# Substitutions in a nanobody against a ribosomal protein bS18 acetyltransferase

The surface covered by this nanobody combined helices rich in basic residues, strands bearing acidic side chains, and loops studded with aromatic rings. It belonged to the target, a [ribosomal protein bS18]-alanine N-acetyltransferase from the Parcubacteria group. All structures and binding outcomes described here were computed, not measured.

Target sequence: MKSKLIIRKFSASDMERIVEIEKASFPQGAYSKTRLKNLSKKHPNDFLIAQLADEIVGYVIAYHKAGKIDFDSLAVDKKYRKLGIGKKLVEFVLNRFRKKGLKKASLEVRSSNKKAIAFFQNLGFKTTKVIKHYYRDGEDAYLMEKI

Starting nanobody: QVQLVESGGGPVEAGGSLRLSCAASGRKAHSANMAWFRQAPGKEREFLSVLFSSGGRTSIADSVKGRFTMSRDPAKITVYLQMNGLKPEDTAVYYCAADPYGSSRRLRSPEFYDDWGQGTQVTVSS

Backbone model:
């Protein structure tokens, strides 16, 4: 009963923990510390932290782009994945933007990432396009959208 | 951290070809992802192609696939955009851009490029 999930804005003191989660979640494509810092400066209200008690357990970066909510990055610490944190982060973002009149959302995911594809499918996203050779290693991306 | 100078633009007749060059310098030039964008009057910057710093692989926008090709010299400090079958709709300012951090994703978005050249004008007459 002492653990309550809090969703809040990123702050500079969070950086080292976020880099750790990013590296563990994207071993072949982790953002650098500098890239994360630049994203936080460009989108200061759209870099959100999931926190249980004193521990940062996940984050989402999602912002308005071209009439849609662009889910740039979403990660949850592996130790906390069975607690629905990823779902809560996505739903928080969708609800926040819906209040601003924005319902459409999109993201890119590696075509090989079956777990992420299934996760977003369960949240109402569907694959609408294959972007050939999107990633540095030549892998295709799926564009997934929610209307 | 990467300085970029485009060249090779100019007037060209429809159906013609141009080769754009982008000379890169600075401390991160050898490790940067390099990209071409263009901007037509009244439009937002449009992604054309990226060449990844490792492996030499390219990714190209569907709108120019088959007509445009991106390449790099062996020293990986100059990149090129070969443009064939040019159309009046290709008229734009063409920009070279660099991601000095060697990012692996999101590289079709202009905001992931911190360093930009001044641009070179391509004008395609009908």
């Amino acid at each position: 009963m002492k653990s309550k999930l809090i969703i809040r804005k990123f702050s500079a003191s969070d950086m080292e923990r976020i880099v750790e989660i990013e590296k563990a979640s994207f071993p072949q494509g982790a953002y650098s510390k500098t890239r994360l810092k630049n994203l936080s400066k460009k989108h200061p209200n759209d870099f959100l932290i999931a926190q249980l008690a004193d521990e940062i357990v996940g984050y989402v970066i999602a912002y308005h782009k071209a009439g849609k909510i662009d889910f740039d990055s979403l990660a949850v610490d592996k130790k906390y994945r069975k607690l629905g944190i990823g779902k809560k982060l996505v739903e928080f973002v969708l609800n926040r933007f819906r209040k601003k009149g924005l319902k459409k959302a999109s993201l890119e995911v590696r075509s090989s990432n079956k777990k992420a594809i299934a996760f977003f499918q369960n949240l109402g996203f569907k694959t609408t396009k294959v972007i050939k050779h999107y990633y540095r290693d030549g892998e295709d991306a799926y564009l997934m959208e929610k209307i | 951290q990467v300085q970029l100078v485009e060249s090779g633009g100019g007037p060209v007749e429809a159906g013609g070809s141009l080769r754009l060059s982008c000379a890169a310098s600075g401390r991160k030039a050898h490790s940067a992802n390099m990209a071409w964008f263009r901007q037509a009057p009244g439009k937002e910057r449009e992604f054309l192609s990226v060449l990844f710093s490792s492996g030499g692989r390219t990714s190209i926008a569907d709108s120019v696939k088959g007509r445009f090709t991106m390449s790099r010299d062996p020293a990986k400090i100059t990149v090129y955009l070969q443009m064939n079958g040019l159309k009046p709709e290709d008229t734009a300012v063409y920009y070279c851009a660099a991601d000095p951090y060697g990012s692996s994703r999101r590289l079709r978005s202009p905001e992931f490029y911190d360093d930009w050249g001044q641009g070179t004008q391509v004008t395609v007459s009908s």

Residues are numbered sequentially along each chain, not by an antibody scheme. The binder's CDR3 loop made most of the starting contacts, while CDR2 lay against the target's His133–Gly138 stretch. Each mutant was built on, and compared with, the best design so far.

## p.Gly102Gln + p.Arg105Leu

With p.Gly102Gln + p.Arg105Leu in CDR3, predicted affinity fell sharply. The backbone of Gly102 had hydrogen-bonded to target Arg136. Binder Arg105 had formed a salt bridge with target Glu22, hydrogen-bonded to Ser73 and the Gly29 backbone, and lain against Phe26, Tyr31 and Tyr135. Leucine cannot supply those polar bonds, but the mutant could not be placed reliably, and either substitution might have been responsible.

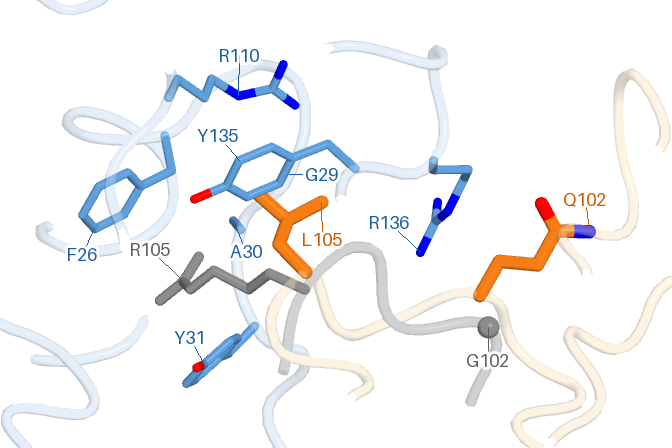
Binder p.Gly102Gln + p.Arg105Leu near target Phe26, Tyr31 and Arg136, with old side chains gray, new ones orange and target residues blue. Throughout, dashed lines are the polar contacts of just the one model drawn; the discussion ignores those that don't recur across predictions.

## p.Arg57Tyr

The CDR2 substitution p.Arg57Tyr was predicted to be roughly binding-neutral. Tyrosine still rested against target Asp137 and Gly138 but lacked the arginine's hydrogen bonds to the backbone of Arg136 and Asp137. Those bonds apparently contributed little. Arg57 was retained.

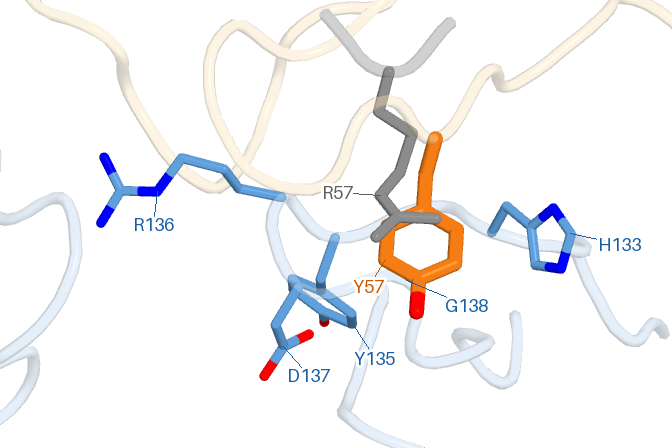
Binder p.Arg57Tyr beside target Arg136, Asp137 and Gly138.

## p.Arg106Val

All told, the p.Arg106Val mutant was expected to bind far more weakly. In CDR3, Arg106 had formed salt bridges with target Asp70, Asp72 and Glu108 and a hydrogen bond with Tyr63. With valine, no dependable binding arrangement emerged. A short, uncharged side chain presumably left this acidic cluster without a partner.

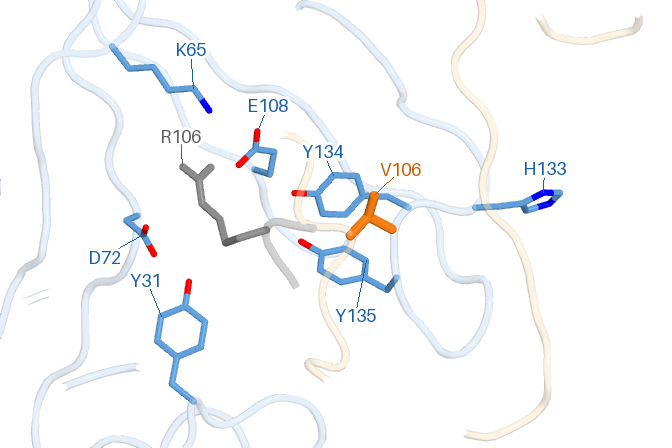
Binder p.Arg106Val, laid onto the earlier design's pose, near target Tyr31, Asp72 and Glu108.

## p.Asp99Pro + p.Phe112Ser

Carrying p.Asp99Pro + p.Phe112Ser in CDR3, the nanobody was predicted to bind much as before. Pro99 gave up the salt bridge to target Arg35. Ser112 only grazed that arginine, whereas phenylalanine had nestled against target Tyr31, Arg35 and Leu39. Binder Tyr101 also lost its packing. The contacts did not explain why these losses cost so little, and neither substitution was kept.

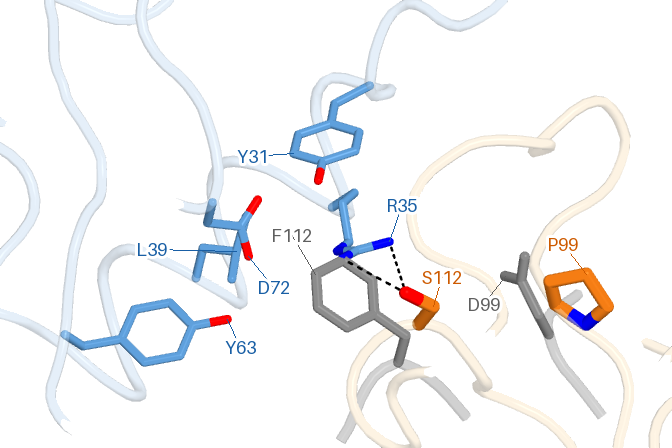
Binder p.Asp99Pro + p.Phe112Ser near target Tyr31, Arg35 and Leu39.

## p.Ser104Asp

The predicted result of p.Ser104Asp was improved binding. This CDR3 serine had touched target Gly29 and hydrogen-bonded to its backbone. Aspartate instead formed a salt bridge with target Arg110, packed against Tyr135 and Arg136, and hydrogen-bonded to the Arg136 backbone. Engaging this basic patch plausibly accounted for the gain, and the mutant became the best design so far.

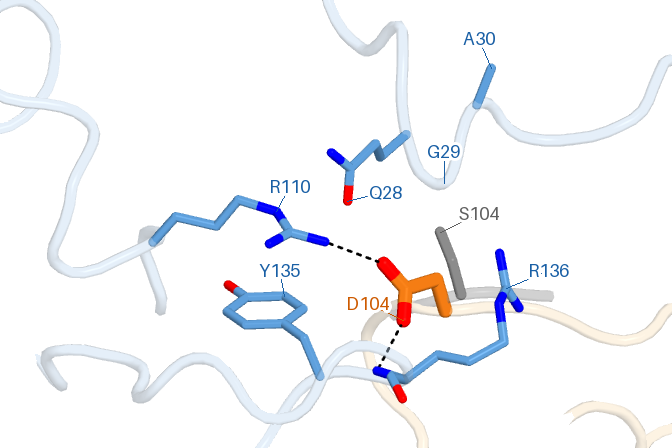
Binder p.Ser104Asp among target Gly29, Arg110, Tyr135 and Arg136.

## p.Tyr101Glu + p.Arg108Thr

With p.Tyr101Glu + p.Arg108Thr, computed affinity dropped steeply. Both substitutions shrank CDR3 side chains. Glu101 hydrogen-bonded to target Ser32 but lost the ring's packing on Thr34 and Arg35, while Thr108 kept contact with target Tyr134 but not Ile131. New hydrogen bonds elsewhere did not compensate. Lost packing was a likely cause, although the two effects could not be separated.

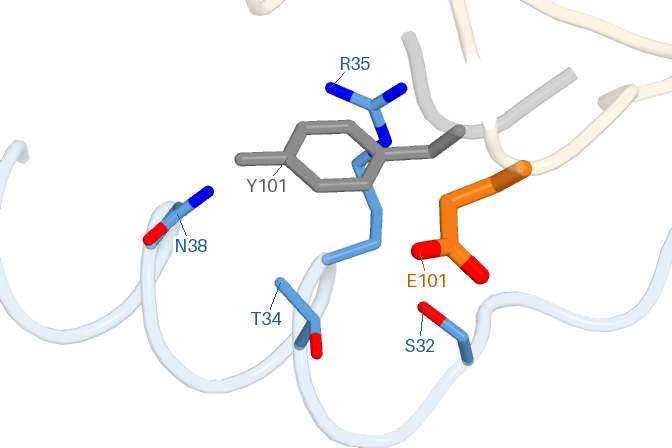
Binder p.Tyr101Glu near target Ser32, Thr34 and Arg35.

## p.Pro110Thr + p.Phe112Ile

The CDR3 pair p.Pro110Thr + p.Phe112Ile was a predicted gain for binding. Proline had scarcely reached target Lys65, whereas threonine, which offers a hydroxyl group, hydrogen-bonded to it. Ile112 lost the aromatic packing but kept the backbone hydrogen bond to target Arg35. In CDR2, Ser54 gained a hydrogen bond to target Arg136, and Arg57 gained others to the nearby target backbone. Neither substitution could be credited alone, and both were carried forward.

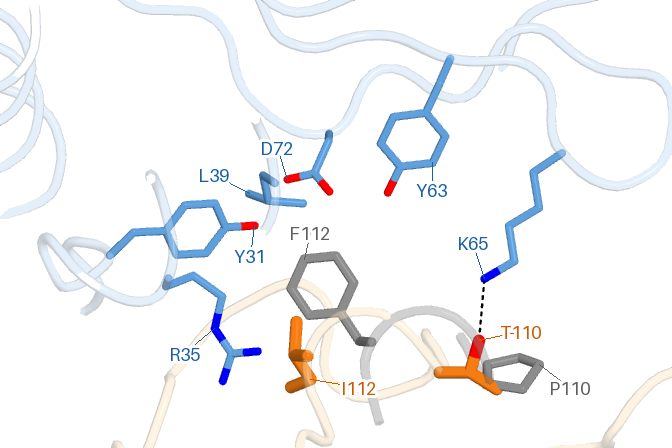
Binder p.Pro110Thr + p.Phe112Ile near target Tyr31, Arg35 and Lys65.

## p.Gly55Asp

Overall, the p.Gly55Asp mutant bound more weakly in the prediction. This CDR2 glycine had made no stable target contact. Aspartate merely brushed target Arg136, and binder Ser54 lost its hydrogen bond to that residue. The added charge seemed to have disturbed an existing interaction without forming a salt bridge in return. It was set aside.

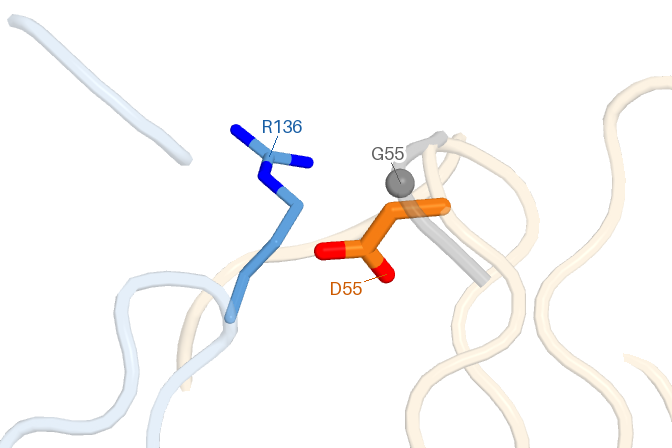
Binder p.Gly55Asp beside target Arg136.

## p.Arg105Leu + p.Arg106Met

Carrying p.Arg105Leu + p.Arg106Met, the nanobody was predicted to be a far weaker binder than the best design so far. The arginines had paired with target Glu22 and with Asp70 and Asp72, respectively, and no credible complex was obtained without them. Methionine is long and flexible but uncharged, so length alone seemed insufficient, although the accompanying leucine clouded that inference.

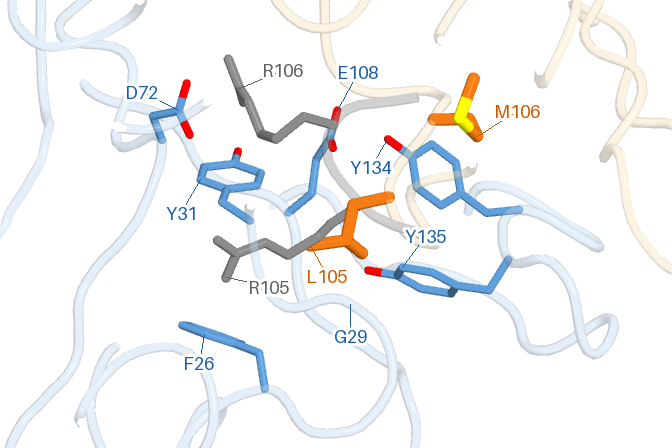
Binder p.Arg105Leu + p.Arg106Met, laid onto the earlier design's pose, near target Phe26, Tyr31, Asp72 and Glu108.

## p.Gly55Asp + p.Leu107Pro

For p.Gly55Asp + p.Leu107Pro, the computed verdict was improved binding. Asp55 now packed against target Arg136 and formed a salt bridge with it, and binder Asp104 paired with the same arginine. In CDR3, Pro107 preserved leucine's packing on target Tyr134 but lost its backbone hydrogen bond, while binder Arg108 gained one to the backbone of target Lys132.

Because Asp55 alone had been unfavorable in the same background, proline made the difference, perhaps by restraining the loop in a shape that let both aspartates engage. Proline was not tested alone. Both substitutions were carried forward.

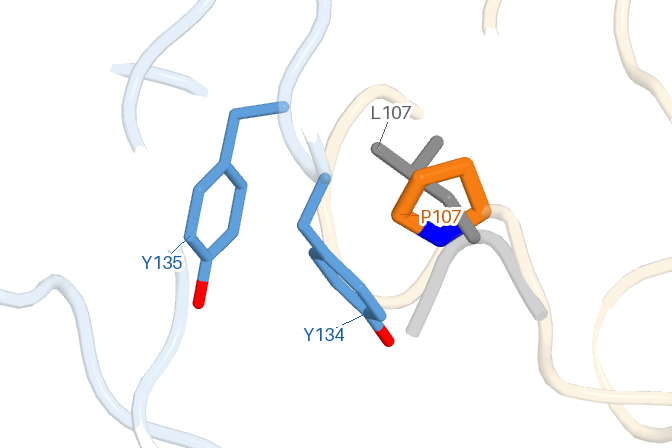
Binder p.Leu107Pro beside target Tyr134 and Tyr135.

## p.Glu111Gly + p.Ile112Leu

With p.Glu111Gly + p.Ile112Leu in CDR3, predicted affinity stayed about where it was. Gly111 kept the backbone hydrogen bond to target Lys42 but lost glutamate's contacts with His43 and Tyr63. Leu112 added packing on target Tyr31 and Arg35, and binder Asp114 gained a salt bridge to Lys42. Gains and losses may have cancelled, and the pair was not adopted.

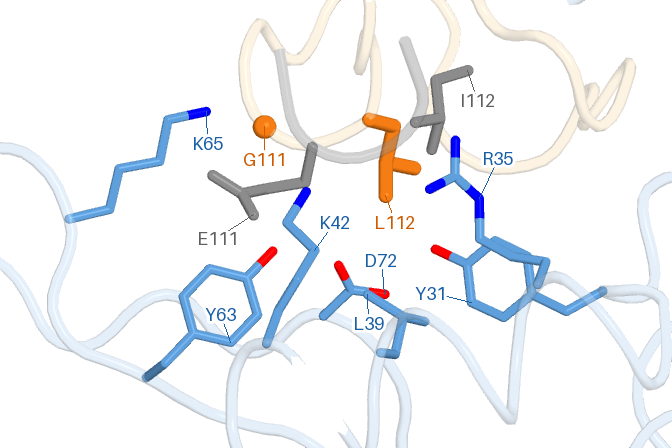
Binder p.Glu111Gly + p.Ile112Leu near target Tyr31, Arg35, Lys42 and Tyr63.

## p.Ser54Trp + p.Asp104Leu

The combination p.Ser54Trp + p.Asp104Leu was essentially neutral for modelled binding. Trp54 lay against target Arg136, which serine had by then only skimmed. Leu104 gave up the salt bridge but still packed on Arg136 and also touched target Gly29. Arginine offers a flat head and a hydrocarbon stem, so packing may have replaced charge pairing. Neither substitution was kept.

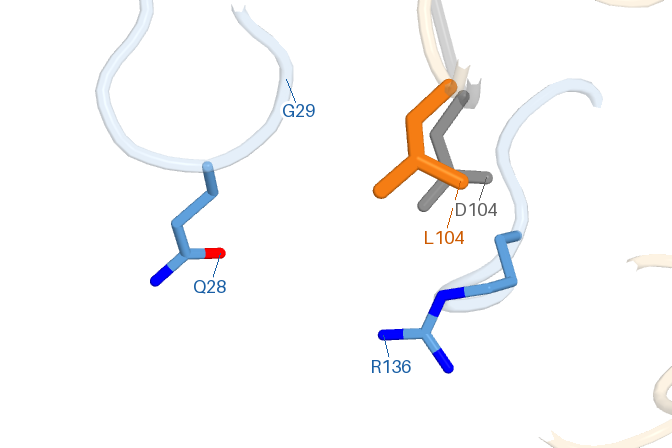
Binder p.Asp104Leu near target Gln28, Gly29 and Arg136.

## p.Tyr101Phe + p.Asp114Tyr

On balance, the p.Tyr101Phe + p.Asp114Tyr mutant was expected to bind more weakly. Phe101 kept the packing on target Thr34 and added Arg35. Tyr114, near the end of CDR3, rested on target Arg35 and Asn38 in place of aspartate's salt bridge and hydrogen bond to them. Losing these polar bonds was the likelier cause, although neither substitution was isolated.

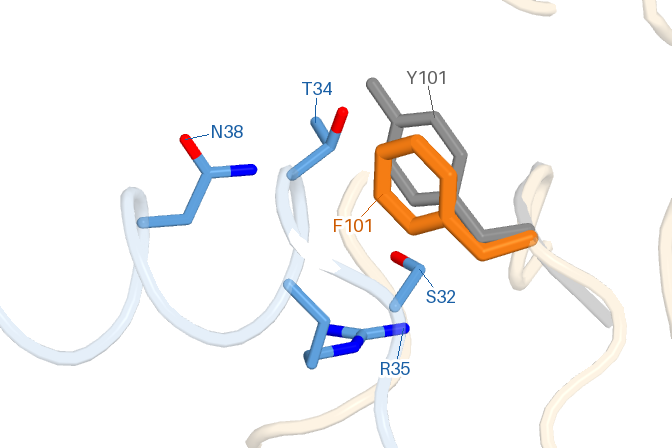
Binder p.Tyr101Phe near target Thr34, Arg35 and Asn38.

## p.Arg106Lys + p.Glu111Leu

Carrying p.Arg106Lys + p.Glu111Leu, the nanobody was a much weaker binder in the prediction. Lys106 kept salt bridges to target Asp70 and Glu108 but lost the one to Asp72 and the hydrogen bond to Tyr63. Leu111 replaced hydrogen bonds to target Lys42 and His43 with packing, and binder Asp55 lost hold of target Arg136. Since glycine had been tolerated at 111 in another pair, suspicion fell on lysine, whose amine cannot span as many partners as arginine's broad guanidinium group. Leucine could also have contributed.

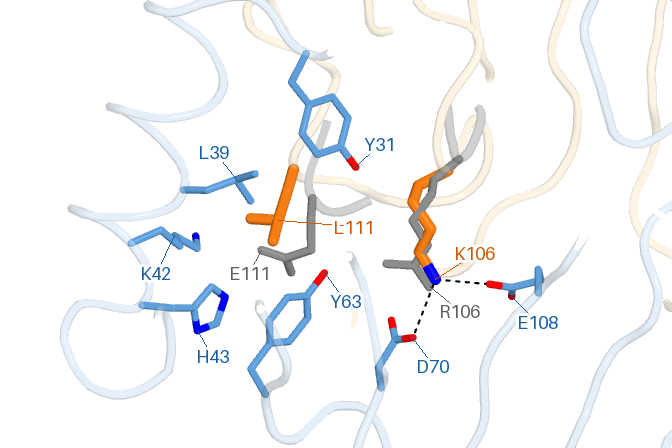
Binder p.Arg106Lys + p.Glu111Leu near target His43, Tyr63, Asp70 and Glu108.

## p.Asp104Pro

The computed outcome of p.Asp104Pro was poorer binding. Proline packed against target Gly29 and Ala30 instead of Arg136. Binder Asp55 also lost its contacts with Arg136, and binder Arg108 lost its hydrogen bond to target Lys132. Unlike leucine, proline constrains the backbone, and it may have bent the loop away from Arg136. Asp104 was retained.

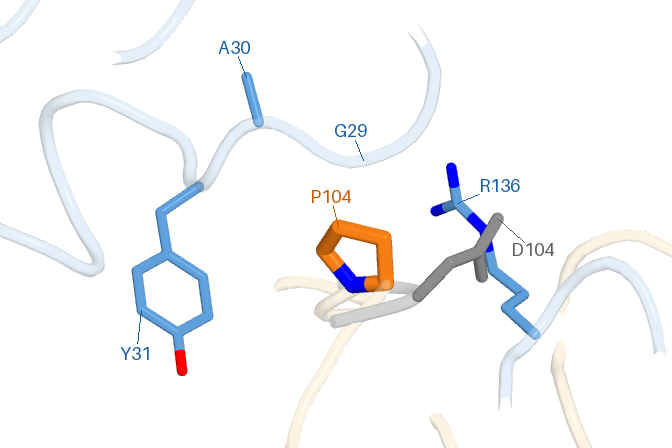
Binder p.Asp104Pro near target Gly29, Ala30 and Arg136.

## What the predictions favored

The best design overall carried p.Gly55Asp + p.Ser104Asp + p.Leu107Pro + p.Pro110Thr + p.Phe112Ile. It was predicted to bind far better than the starting nanobody, with a confidently modelled interface.

Final nanobody: QVQLVESGGGPVEAGGSLRLSCAASGRKAHSANMAWFRQAPGKEREFLSVLFSSDGRTSIADSVKGRFTMSRDPAKITVYLQMNGLKPEDTAVYYCAADPYGSDRRPRSTEIYDDWGQGTQVTVSS

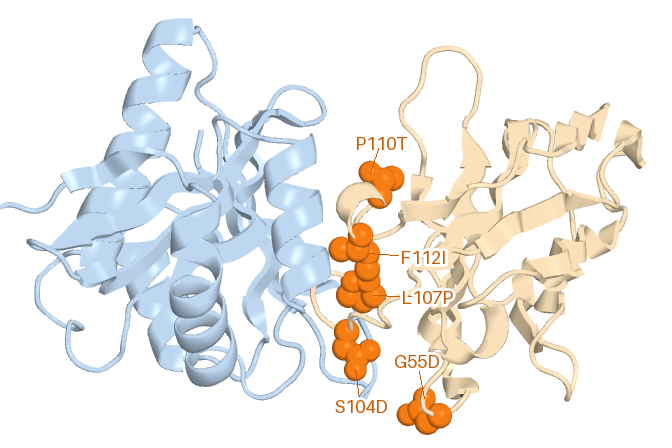
The final complex, with the target pale blue, the binder pale orange and side chains that differ from the start as orange spheres.

Above all, the predictions favored arginine at binder position 106, facing target Asp70, Asp72 and Glu108. They also supported Arg105, reaching target Glu22, although it was never replaced alone. Target Arg136 suited acidic partners at binder positions 55 and 104, with Asp55 favorable only alongside Pro107. Leucine at 104 was tolerated together with Trp54.

Paired substitutions gave more tentative support to an aromatic ring at binder position 101 against target Thr34, a long side chain at 108 across Ile131 and Tyr134, a hydroxyl at 110 for Lys65, and an aspartate at 114 for Arg35 and Asn38. Binder positions 57 and 112 appeared permissive. The changes to avoid, on these predictions, were replacing Arg105 or Arg106, shrinking residues 101 and 108 together, placing proline at 104, and adding Asp55 without Pro107.